Q: An aspartate on a loop of the target sits among an asparagine, an arginine and a serine of the antibody. What are we looking at?

A: The target is a DUF2267 domain-containing protein from the Rhizobium/Agrobacterium group, and the binder is an antibody Fv. Every structure and change in binding here is predicted, not measured.

Q: The target sequence is: MTVPQEFTQASRDFEAVLVDVRDKAMVSTTHRAFTTLEAVLRVFRRRLTAEQGLAFAGLLNVGLRALFVKDWNINEPVADFGTMEQMQAEVMALRHNHNLSPNTAIQDVVAALRSHIDERALLAFLKSVSPEAMYFWGFKGEVE

The starting design is: VH: QVQLVQSGAEVKKPGSSVKVSCKASGYTFTLYYMHWVRQAPGQGLEWMGWINPQRGSTQYNEKFKGRVTITADKSTSTAYMELSSLRSEDTAVYYCARLDQPSGYWGQGTTVTVSS VL: DIQMTQSPSSLSASVGDRVTITCKASQNILDFLAWYQQKPGKAPKSLISSADILQSGVPSRFSGSGSGTDFTLTISSLQPEDFATYFCQQSYSLPRTFGQGTKVEIK

The two are predicted to dock like this:
Amino acid sequence: MTVPQEFTQASRDFEAVLVDVRDKAMVSTTHRAFTTLEAVLRVFRRRLTAEQGLAFAGLLNVGLRALFVKDWNINEPVADFGTMEQMQAEVMALRHNHNLSPNTAIQDVVAALRSHIDERALLAFLKSVSPEAMYFWGFKGEVE
Amino acid sequence: QVQLVQSGAEVKKPGSSVKVSCKASGYTFTLYYMHWVRQAPGQGLEWMGWINPQRGSTQYNEKFKGRVTITADKSTSTAYMELSSLRSEDTAVYYCARLDQPSGYWGQGTTVTVSS
Amino acid sequence: DIQMTQSPSSLSASVGDRVTITCKASQNILDFLAWYQQKPGKAPKSLISSADILQSGVPSRFSGSGSGTDFTLTISSLQPEDFATYFCQQSYSLPRTFGQGTKVEIK
């Protein structure tokens, strides 16, 4: 009996995400890519209910799913999406003020992640959340 | 056929308050922020604030903070903007608007005139 | 606050002319820029969102371009119904801010 490939390849699949994030965000190392990725995922997670967050996690590969749910306090109030400037400031605060791509980190990470997520499934999920969720991921179409 | 229909024109005295309504139809009211924007005669557009109708959370332009209150009633799909301590400089057309992507829709405007 | 500066403040052009209006942001706003048309006594009407996305029902002679700080609205062949004032608006930050407007007059 073989272990499913998504689990046996989990580390390789996650490293492929980190390489893409590194290249898109123009950071020097995959370690810096990791902290950028983690920050962007946490900023997005703050805007989701626990139910929405679990549905989103189901779209992710094993490594991304584990990172997305890590240290999640589901009792924190759900935040408004607000503005891109506000969310980018949250990313910078979570990265301990390493200013490698100060106002594009969200765009860069989501652009990388979209090549590692079923695009149709991601869009369907985002439409179920809000127009701001679609916009966070760079989708500019109508929700309804 | 997104439609934003505002309450009628108002004439007010300095020091009083005005409350403008904006009834939305043709879309899911709670999915989009409702913005309030004003335009003084012959002047440009000035953002006053927004509300997330789903959560009731608001953000205001600091210029108006303390004088403006934006509310929404989900059951009637209606947003409200109240401006207090009116001054002659507050004479303007007040718009509700859905300014967030993908497209912007504007109410017809409500003229508020503040005069002694 | 992010300042939005339009150029020119007004222009006159003939039917059929190519018209270009520019908008400059005081800081990088990525592509978070909208264009509106406002006719006298009317509410603004959305033309362009996200710098270059033409809104439903807007004629294809309108187009937008740019990113970062410098943005352009182009009317490829001016029509009589395009007499209006045009505003840009940034949606990157709060407060939302608008350009001062460009009045287009048809000769």
């Amino acid at each position: 009996m073989t272990v499913p490939q998504e689990f046996t390849q989990a580390s390789r699949d996650f490293e492929a995400v980190l390489v893409d994030v590194r290249d898109k965000a123009m950071v020097s190392t995959t370690h810096r890519a990791f902290t950028t990725l983690e920050a962007v995922l946490r900023v997005f997670r703050r805007r989701l209910t626990a139910e929405q967050g679990l549905a989103f996690a189901g779209l992710l590969n094993v490594g991304l799913r584990a990172l997305f749910v890590k240290d999640w306090n589901i009792n924190e109030p759900v935040a408004d999406f607000g503005t891109m400037e506000q969310m980018q400031a949250e990313v910078m605060a979570l990265r301990h003020n390493h200013n490698l791509s100060p106002n594009t980190a969200i765009q860069d990470v989501v652009a990388a992640l979209r090549s590692h997520i079923d695009e149709r499934a991601l869009l369907a999920f985002l439409k179920s959340v809000s127009p701001e969720a679609m916009y966070f991921w760079g989708f500019k179409g109508e929700v309804e | 056929q997104v439609q934003l229909v505002q309450s009628g024109a108002e004439v007010k005295k300095p020091g009083s308050s005005v409350k403008v309504s904006c009834k939305a139809s043709g879309y899911t009211f709670t999915l989009y922020y409702m913005h309030w924007v004003r335009q003084a005669p012959g002047q440009g557009l000035e953002w006053m604030g927004w509300i997330n109708p789903q959560r009731g959370s608001t953000q205001y332009n600091e210029k108006f903070k303390g004088r403006v209150t934006i509310t929404a009633d989900k059951s009637t799909s209606t947003a409200y903007m109240e401006l207090s301590s009116l001054r002659s400089e507050d004479t303007a057309v007040y718009y509700c608007a859905r300014l967030d992507q993908p497209s912007g829709y504007w109410g017809q405007g409500t003229t508020v005139t503040v005069s002694s | 606050d992010i300042q939005m500066t339009q150029s020119p403040s007004s222009l006159s052009a003939s039917v059929g002319d190519r018209v270009t209006i520019t908008c400059k942001a005081s800081q990088n706003i990525l592509d978070f820029l909208a264009w509106y048309q406002q006719k006298p006594g009317k509410a603004p009407k959305s033309l362009i969102s996200s710098a270059d996305i033409l809104q439903s029902g807007v004629p294809s002679r309108f187009s937008g371009s740019g990113s970062g700080t410098d943005f352009t609205l182009t009317i490829s062949s001016l029509q009589p119904e395009d007499f209006a004032t045009y505003f840009c608006q940034q949606s990157y930050s709060l407060p939302r801010t608008f350009g001062q407007g460009t009045k287009v007059e048809i000769k």

How do they meet?

A: With each chain numbered sequentially, that aspartate is target Asp80, facing CDR-H2. CDR-L3 lies along target Thr83 to Glu85, while CDR-H1 and CDR-H3 meet the helix carrying target Tyr135 and the tail beyond. Each variant is made from the best design so far, the incumbent, and compared with it.

Q: Does heavy-chain T28Y/L31Y improve binding, or is it a liability?

A: It's a major predicted liability. In CDR-H1, Thr28 hydrogen-bonds to target Glu144 and Leu31 rests against it. The variant has no reliable pose. The tyrosines may be too bulky there, but neither can be blamed individually.

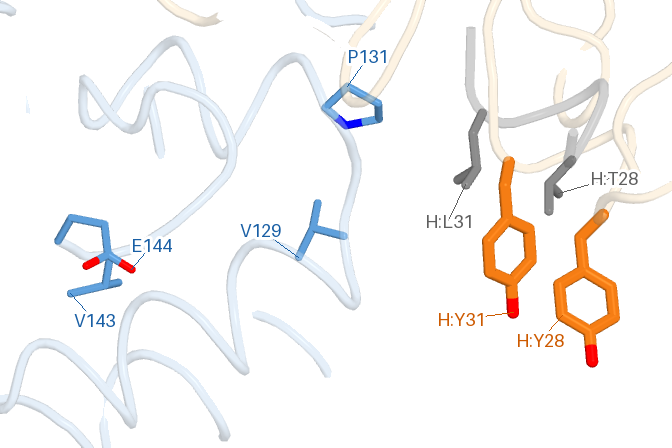
Heavy-chain T28Y/L31Y near target Pro131 and Glu144, with old side chains gray, new ones orange and target residues blue. Here and below, any dashes link polar atoms that lie close in one sampled model; the discussion ignores those that don't recur across predictions.

Q: If light-chain F32I were made, would binding suffer?

A: No, it is predicted to hold steady, and the incumbent stays. Phenylalanine and isoleucine at this CDR-L1 position both lie against target Met84, suggesting that this nonpolar contact doesn't require a ring.

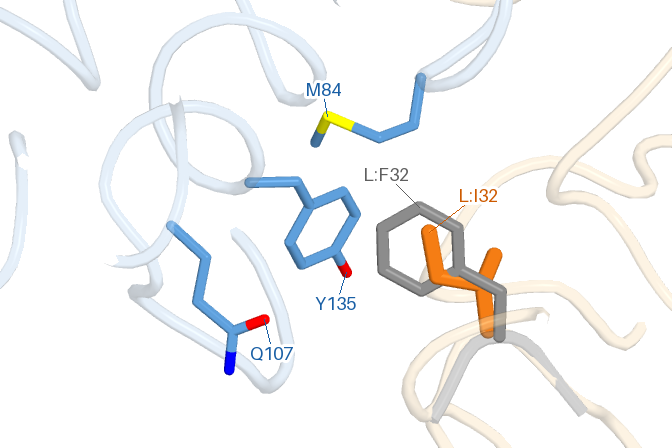
Light-chain F32I beside target Met84, Gln107 and Tyr135.

Q: Does heavy-chain Y32L with light-chain Y92L favour binding or disfavour it?

A: It strongly disfavours predicted binding. Heavy-chain Tyr32 touches target Pro131, while light-chain Tyr92 covers target Met84 and Glu85 and bonds to the latter backbone to backbone. With the leucines, no dependable complex emerges. One or both sites may need a broad aromatic surface.

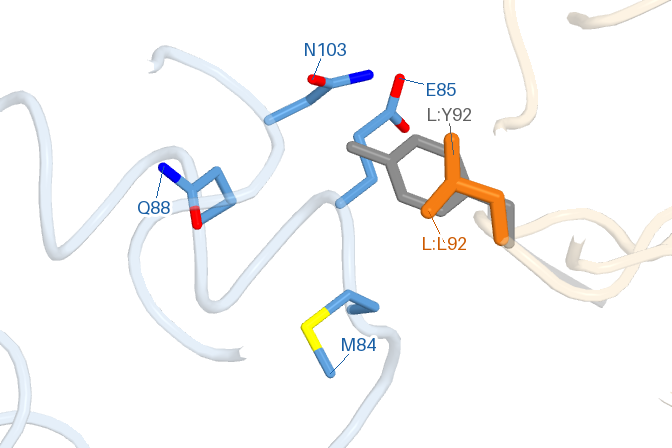
Light-chain Y92L, laid onto the incumbent's pose, near target Met84 and Glu85.

Q: Is heavy-chain S57V an improvement or a liability?

A: A severe liability, by prediction. Ser57 in CDR-H2 hydrogen-bonds to target Asp80, and the valine variant cannot be placed with confidence. Valine has no hydroxyl and would put methyl groups beside a carboxylate, which plausibly explains the loss.

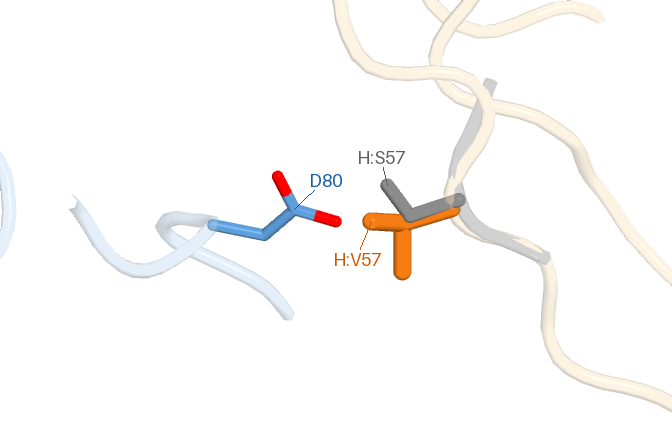
Heavy-chain S57V, overlaid on the incumbent's pose, beside target Asp80.

Q: Would binding suffer with heavy-chain N52H and light-chain S50V?

A: Yes, modelled binding weakens. Heavy-chain Asn52 hydrogen-bonds to target Asp80, whereas histidine only leans on it. In CDR-L2, serine and valine both touch target Lys140. The lost bond is the likelier cause, though the mutations aren't separated.

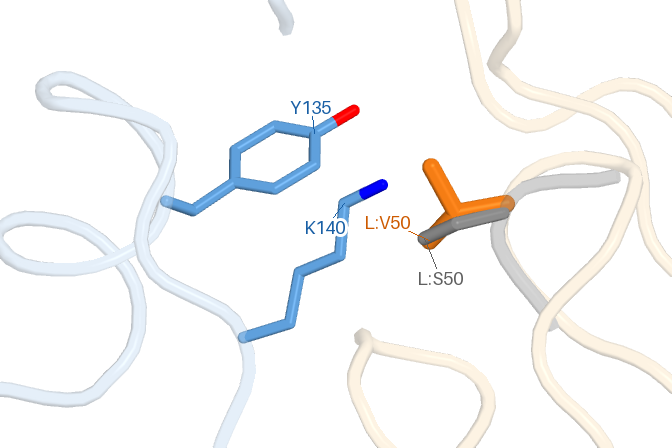
Light-chain S50V near target Tyr135 and Lys140.

Q: Is heavy-chain R55Y favourable or unfavourable?

A: It is computed to be very unfavourable. Arg55 in CDR-H2 forms a salt bridge with target Asp80, lies along target Val78 and hydrogen-bonds to that valine's backbone. The variant finds no trustworthy pose, probably because tyrosine cannot supply arginine's charge or flexible reach.

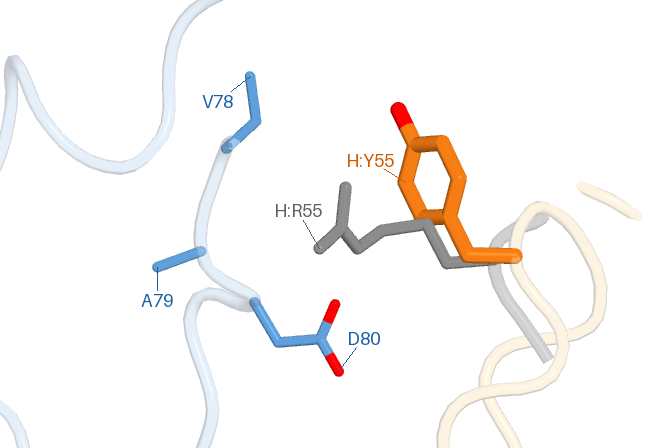
Heavy-chain R55Y, superimposed on the incumbent's pose, near target Val78, Ala79 and Asp80.

Q: Does heavy-chain S103I with light-chain F32Y improve binding, or is it a liability?

A: It improves predicted binding and becomes the incumbent. In CDR-H3, Ser103 only grazes target Glu142, while isoleucine settles against it. Light-chain Tyr32 keeps the contact with target Met84. The added packing may explain the gain, but neither mutation is isolated. Meanwhile, heavy-chain Tyr33 loses its bond to the backbone of target Gly82, and light-chain Leu30 leaves target Gln107.

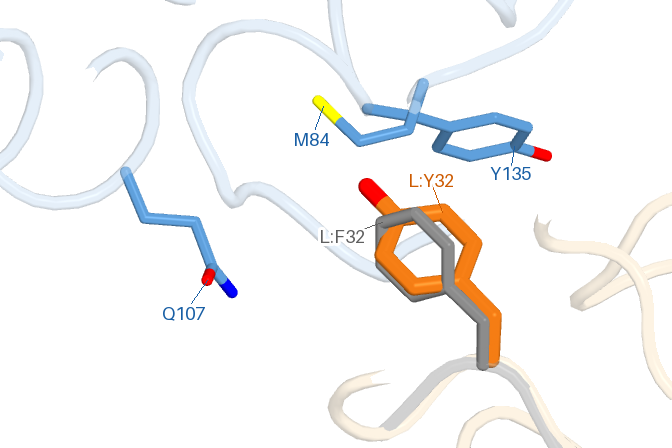
Light-chain F32Y beside target Met84, Gln107 and Tyr135.

Q: If heavy-chain D100S/P102V were made, would binding suffer?

A: No, it is expected to improve, and both CDR-H3 mutations are carried forward. Asp100 hardly reaches target Tyr135, but serine touches it and hydrogen-bonds to it. Pro102 contacts target Tyr135 and Glu142, whereas valine contacts Tyr135, Lys140 and Gly141. The new bond may help, as may removing a negative charge near the acidic tail.

Elsewhere, heavy-chain Tyr33 now bonds to the backbone of target Phe81, heavy-chain Asn52 nestles against target Asp80, and the backbone of light-chain Tyr92 bonds to target Thr83.

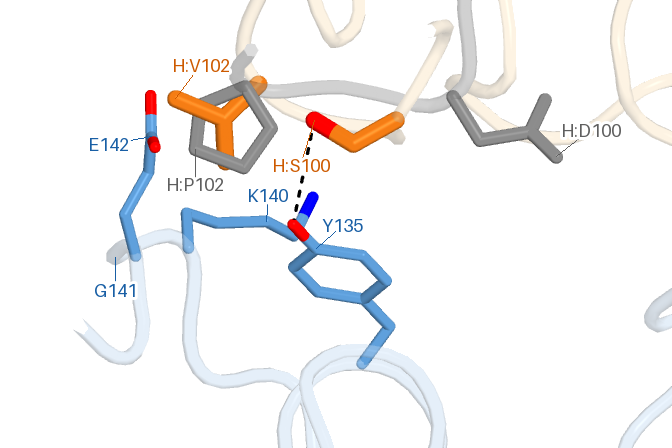
Heavy-chain D100S/P102V with target Tyr135, Lys140, Gly141 and Glu142.

Q: Does heavy-chain T28K with light-chain S93K favour binding or disfavour it?

A: It disfavours it heavily in the predictions. Heavy-chain Thr28 hydrogen-bonds to target Glu144, but lysine finds no lasting contact. Light-chain Lys93 still touches target Glu85 but lacks serine's hydrogen bond, and light-chain Ile53 loses its contact with target Lys140. Neither lysine gains a salt bridge, so short hydroxyl side chains seem to fit these glutamates better.

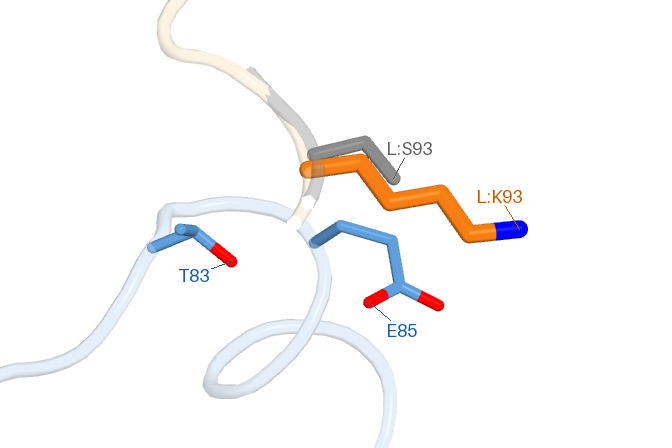
Light-chain S93K beside target Thr83 and Glu85.

Q: Does light-chain N28I help binding or hurt it?

A: Neither; it's predicted to be about neutral and isn't kept. Neither asparagine nor isoleucine at this CDR-L1 position engages the target consistently, which fits the result.

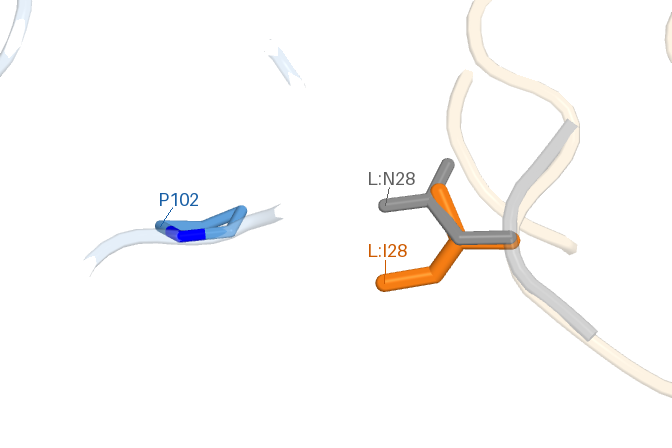
Light-chain N28I with the target's Pro102.

Q: Would binding suffer with light-chain I53L/S93R?

A: Yes, computed binding drops sharply. Leucine in CDR-L2 preserves isoleucine's contact with target Lys140. Arginine touches target Glu85 without serine's hydrogen bond, and heavy-chain Thr28 loses a bond to target Glu144. The echo of the lysine variant casts suspicion on replacing light-chain Ser93, although both cases include another mutation.

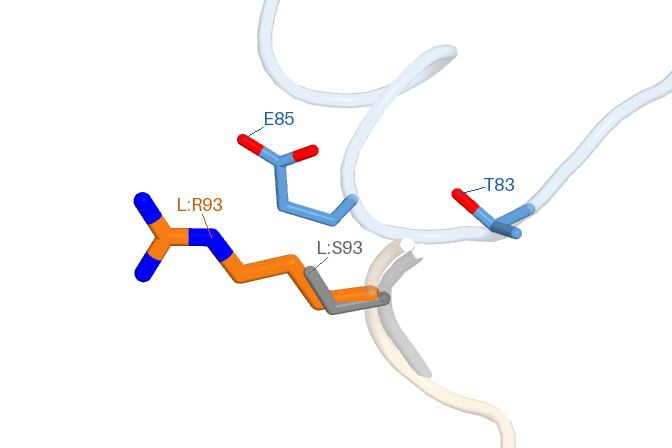
Light-chain S93R beside target Thr83 and Glu85.

Q: Is heavy-chain S57R with light-chain L94Y favourable or unfavourable?

A: Highly unfavourable, as modelled. The incumbent has heavy-chain Ser57 bonded to target Asp80 and light-chain Leu94 against target Thr83, while the variant has no credible placement. Either larger side chain could crowd the target's loop. Since S57V alone is damaging, losing the serine may be enough.

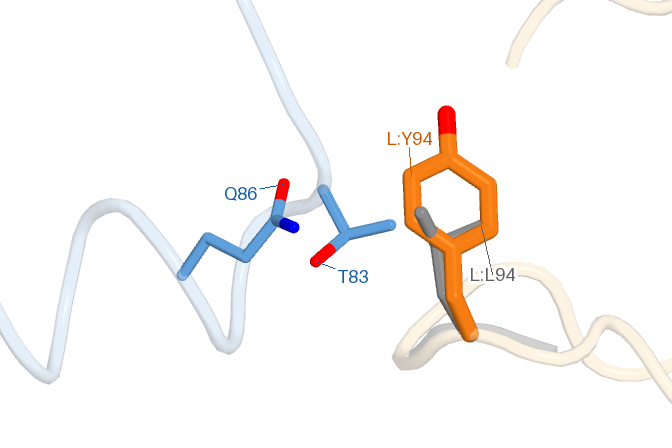
Light-chain L94Y near target Thr83 and Gln86.

Q: Does heavy-chain Y32R/Y33E improve binding, or is it a liability?

A: It's a large predicted liability. In the incumbent's CDR-H1, Tyr32 rests on target Pro131 and hydrogen-bonds to target Glu142. Its neighbour Tyr33 lies against target Glu132 and bonds to the backbone of target Phe81. The variant's pose is too uncertain to read. Losing both rings may be costly, and the new glutamate could repel Glu132.

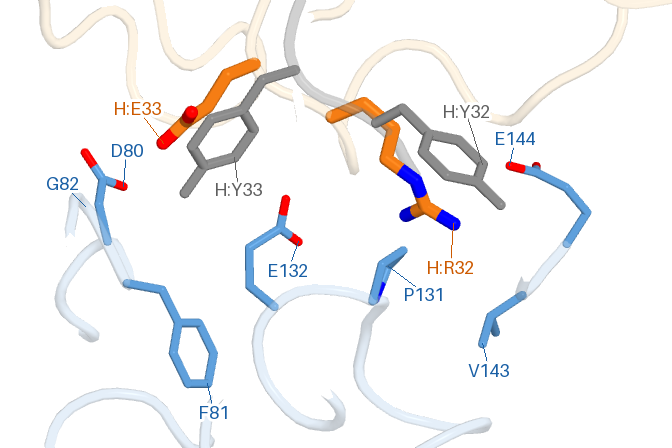
Heavy-chain Y32R/Y33E near target Phe81, Pro131 and Glu132.

Q: If light-chain Y32R/Y92W were made, would binding suffer?

A: Yes, it is predicted to suffer badly. Arginine only brushes target Met84 and Tyr135, where tyrosine sits against Met84. Tryptophan retains the contacts with target Met84 and Glu85 and reaches target Asn103, but loses the backbone bond to target Thr83. Poorer cover for the methionine is a plausible cause, though either mutation could contribute.

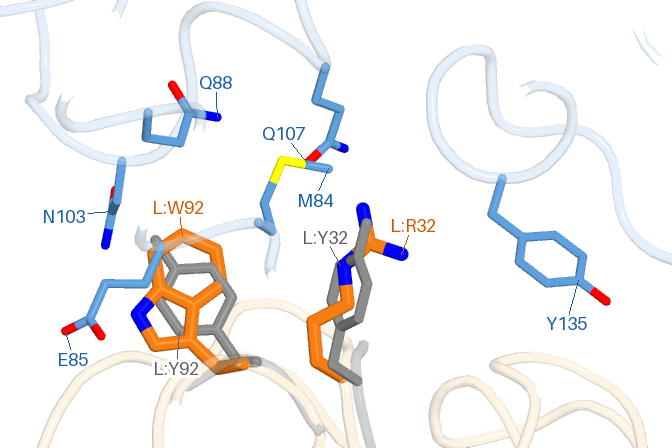
Light-chain Y32R/Y92W around target Met84, Glu85, Asn103 and Tyr135.

Q: Does light-chain L94N favour binding or disfavour it?

A: It favours predicted binding and is kept. Leucine and asparagine in CDR-L3 both touch target Thr83, so the contacts don't explain the gain. An amide may simply suit this polar patch better.

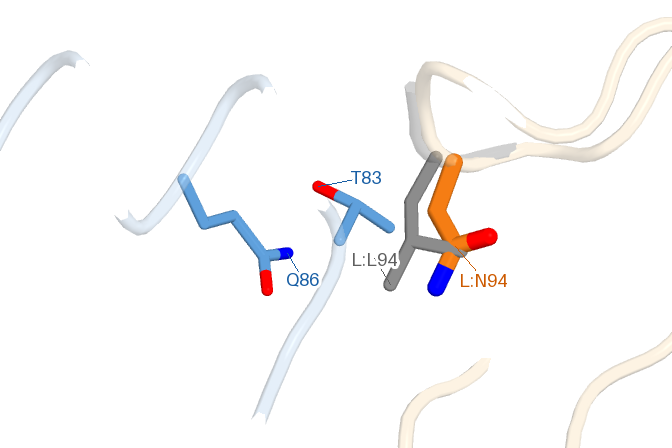
Light-chain L94N near target Thr83 and Gln86.

Q: Which design is best overall?

A: The one combining heavy-chain D100S/P102V/S103I with light-chain F32Y/L94N. It is predicted to bind far better than the start, with a confidently modelled interface.

Its sequence is: VH: QVQLVQSGAEVKKPGSSVKVSCKASGYTFTLYYMHWVRQAPGQGLEWMGWINPQRGSTQYNEKFKGRVTITADKSTSTAYMELSSLRSEDTAVYYCARLSQVIGYWGQGTTVTVSS VL: DIQMTQSPSSLSASVGDRVTITCKASQNILDYLAWYQQKPGKAPKSLISSADILQSGVPSRFSGSGSGTDFTLTISSLQPEDFATYFCQQSYSNPRTFGQGTKVEIK

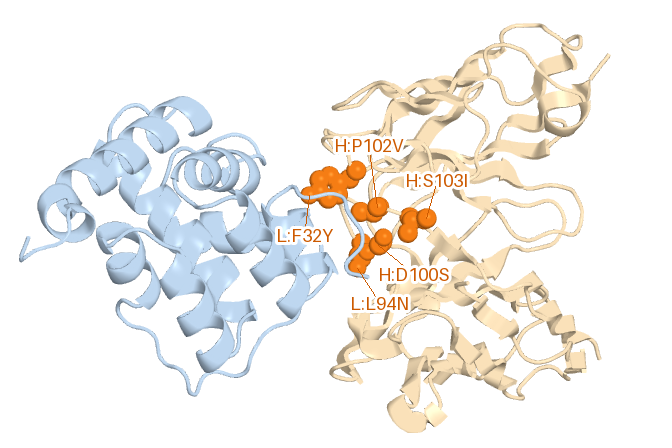
The whole final complex, with the target pale blue, the binder pale orange and side chains that differ from the start as orange spheres.

Q: What does this target want from a binder?

A: The predictions favour closely fitted polar partners for its acidic residues. Target Asp80 takes a salt bridge from heavy-chain Arg55 and hydrogen bonds from heavy-chain Asn52 and Ser57, with single mutations supporting the arginine and serine. Target Glu85 and Glu144 take small hydroxyl residues, light-chain Ser93 and heavy-chain Thr28. The final model also pairs heavy-chain Arg98 with target Glu142 and light-chain Asp31 with target Lys140, though neither is varied.

For packing, they favour tyrosines at heavy-chain 32 and 33 and light-chain 92, and an aromatic or nonpolar residue at light-chain 32 against target Met84. Around target Tyr135 and the tail, they favour heavy-chain Ser100, Val102 and Ile103, each supported only as part of a pair. Beside target Thr83, light-chain Asn94 is preferred to leucine.

They argue against disturbing the partners of Asp80, stripping out the interface tyrosines, or swapping a short hydrogen-bonding side chain for lysine or arginine just because an acidic residue is nearby.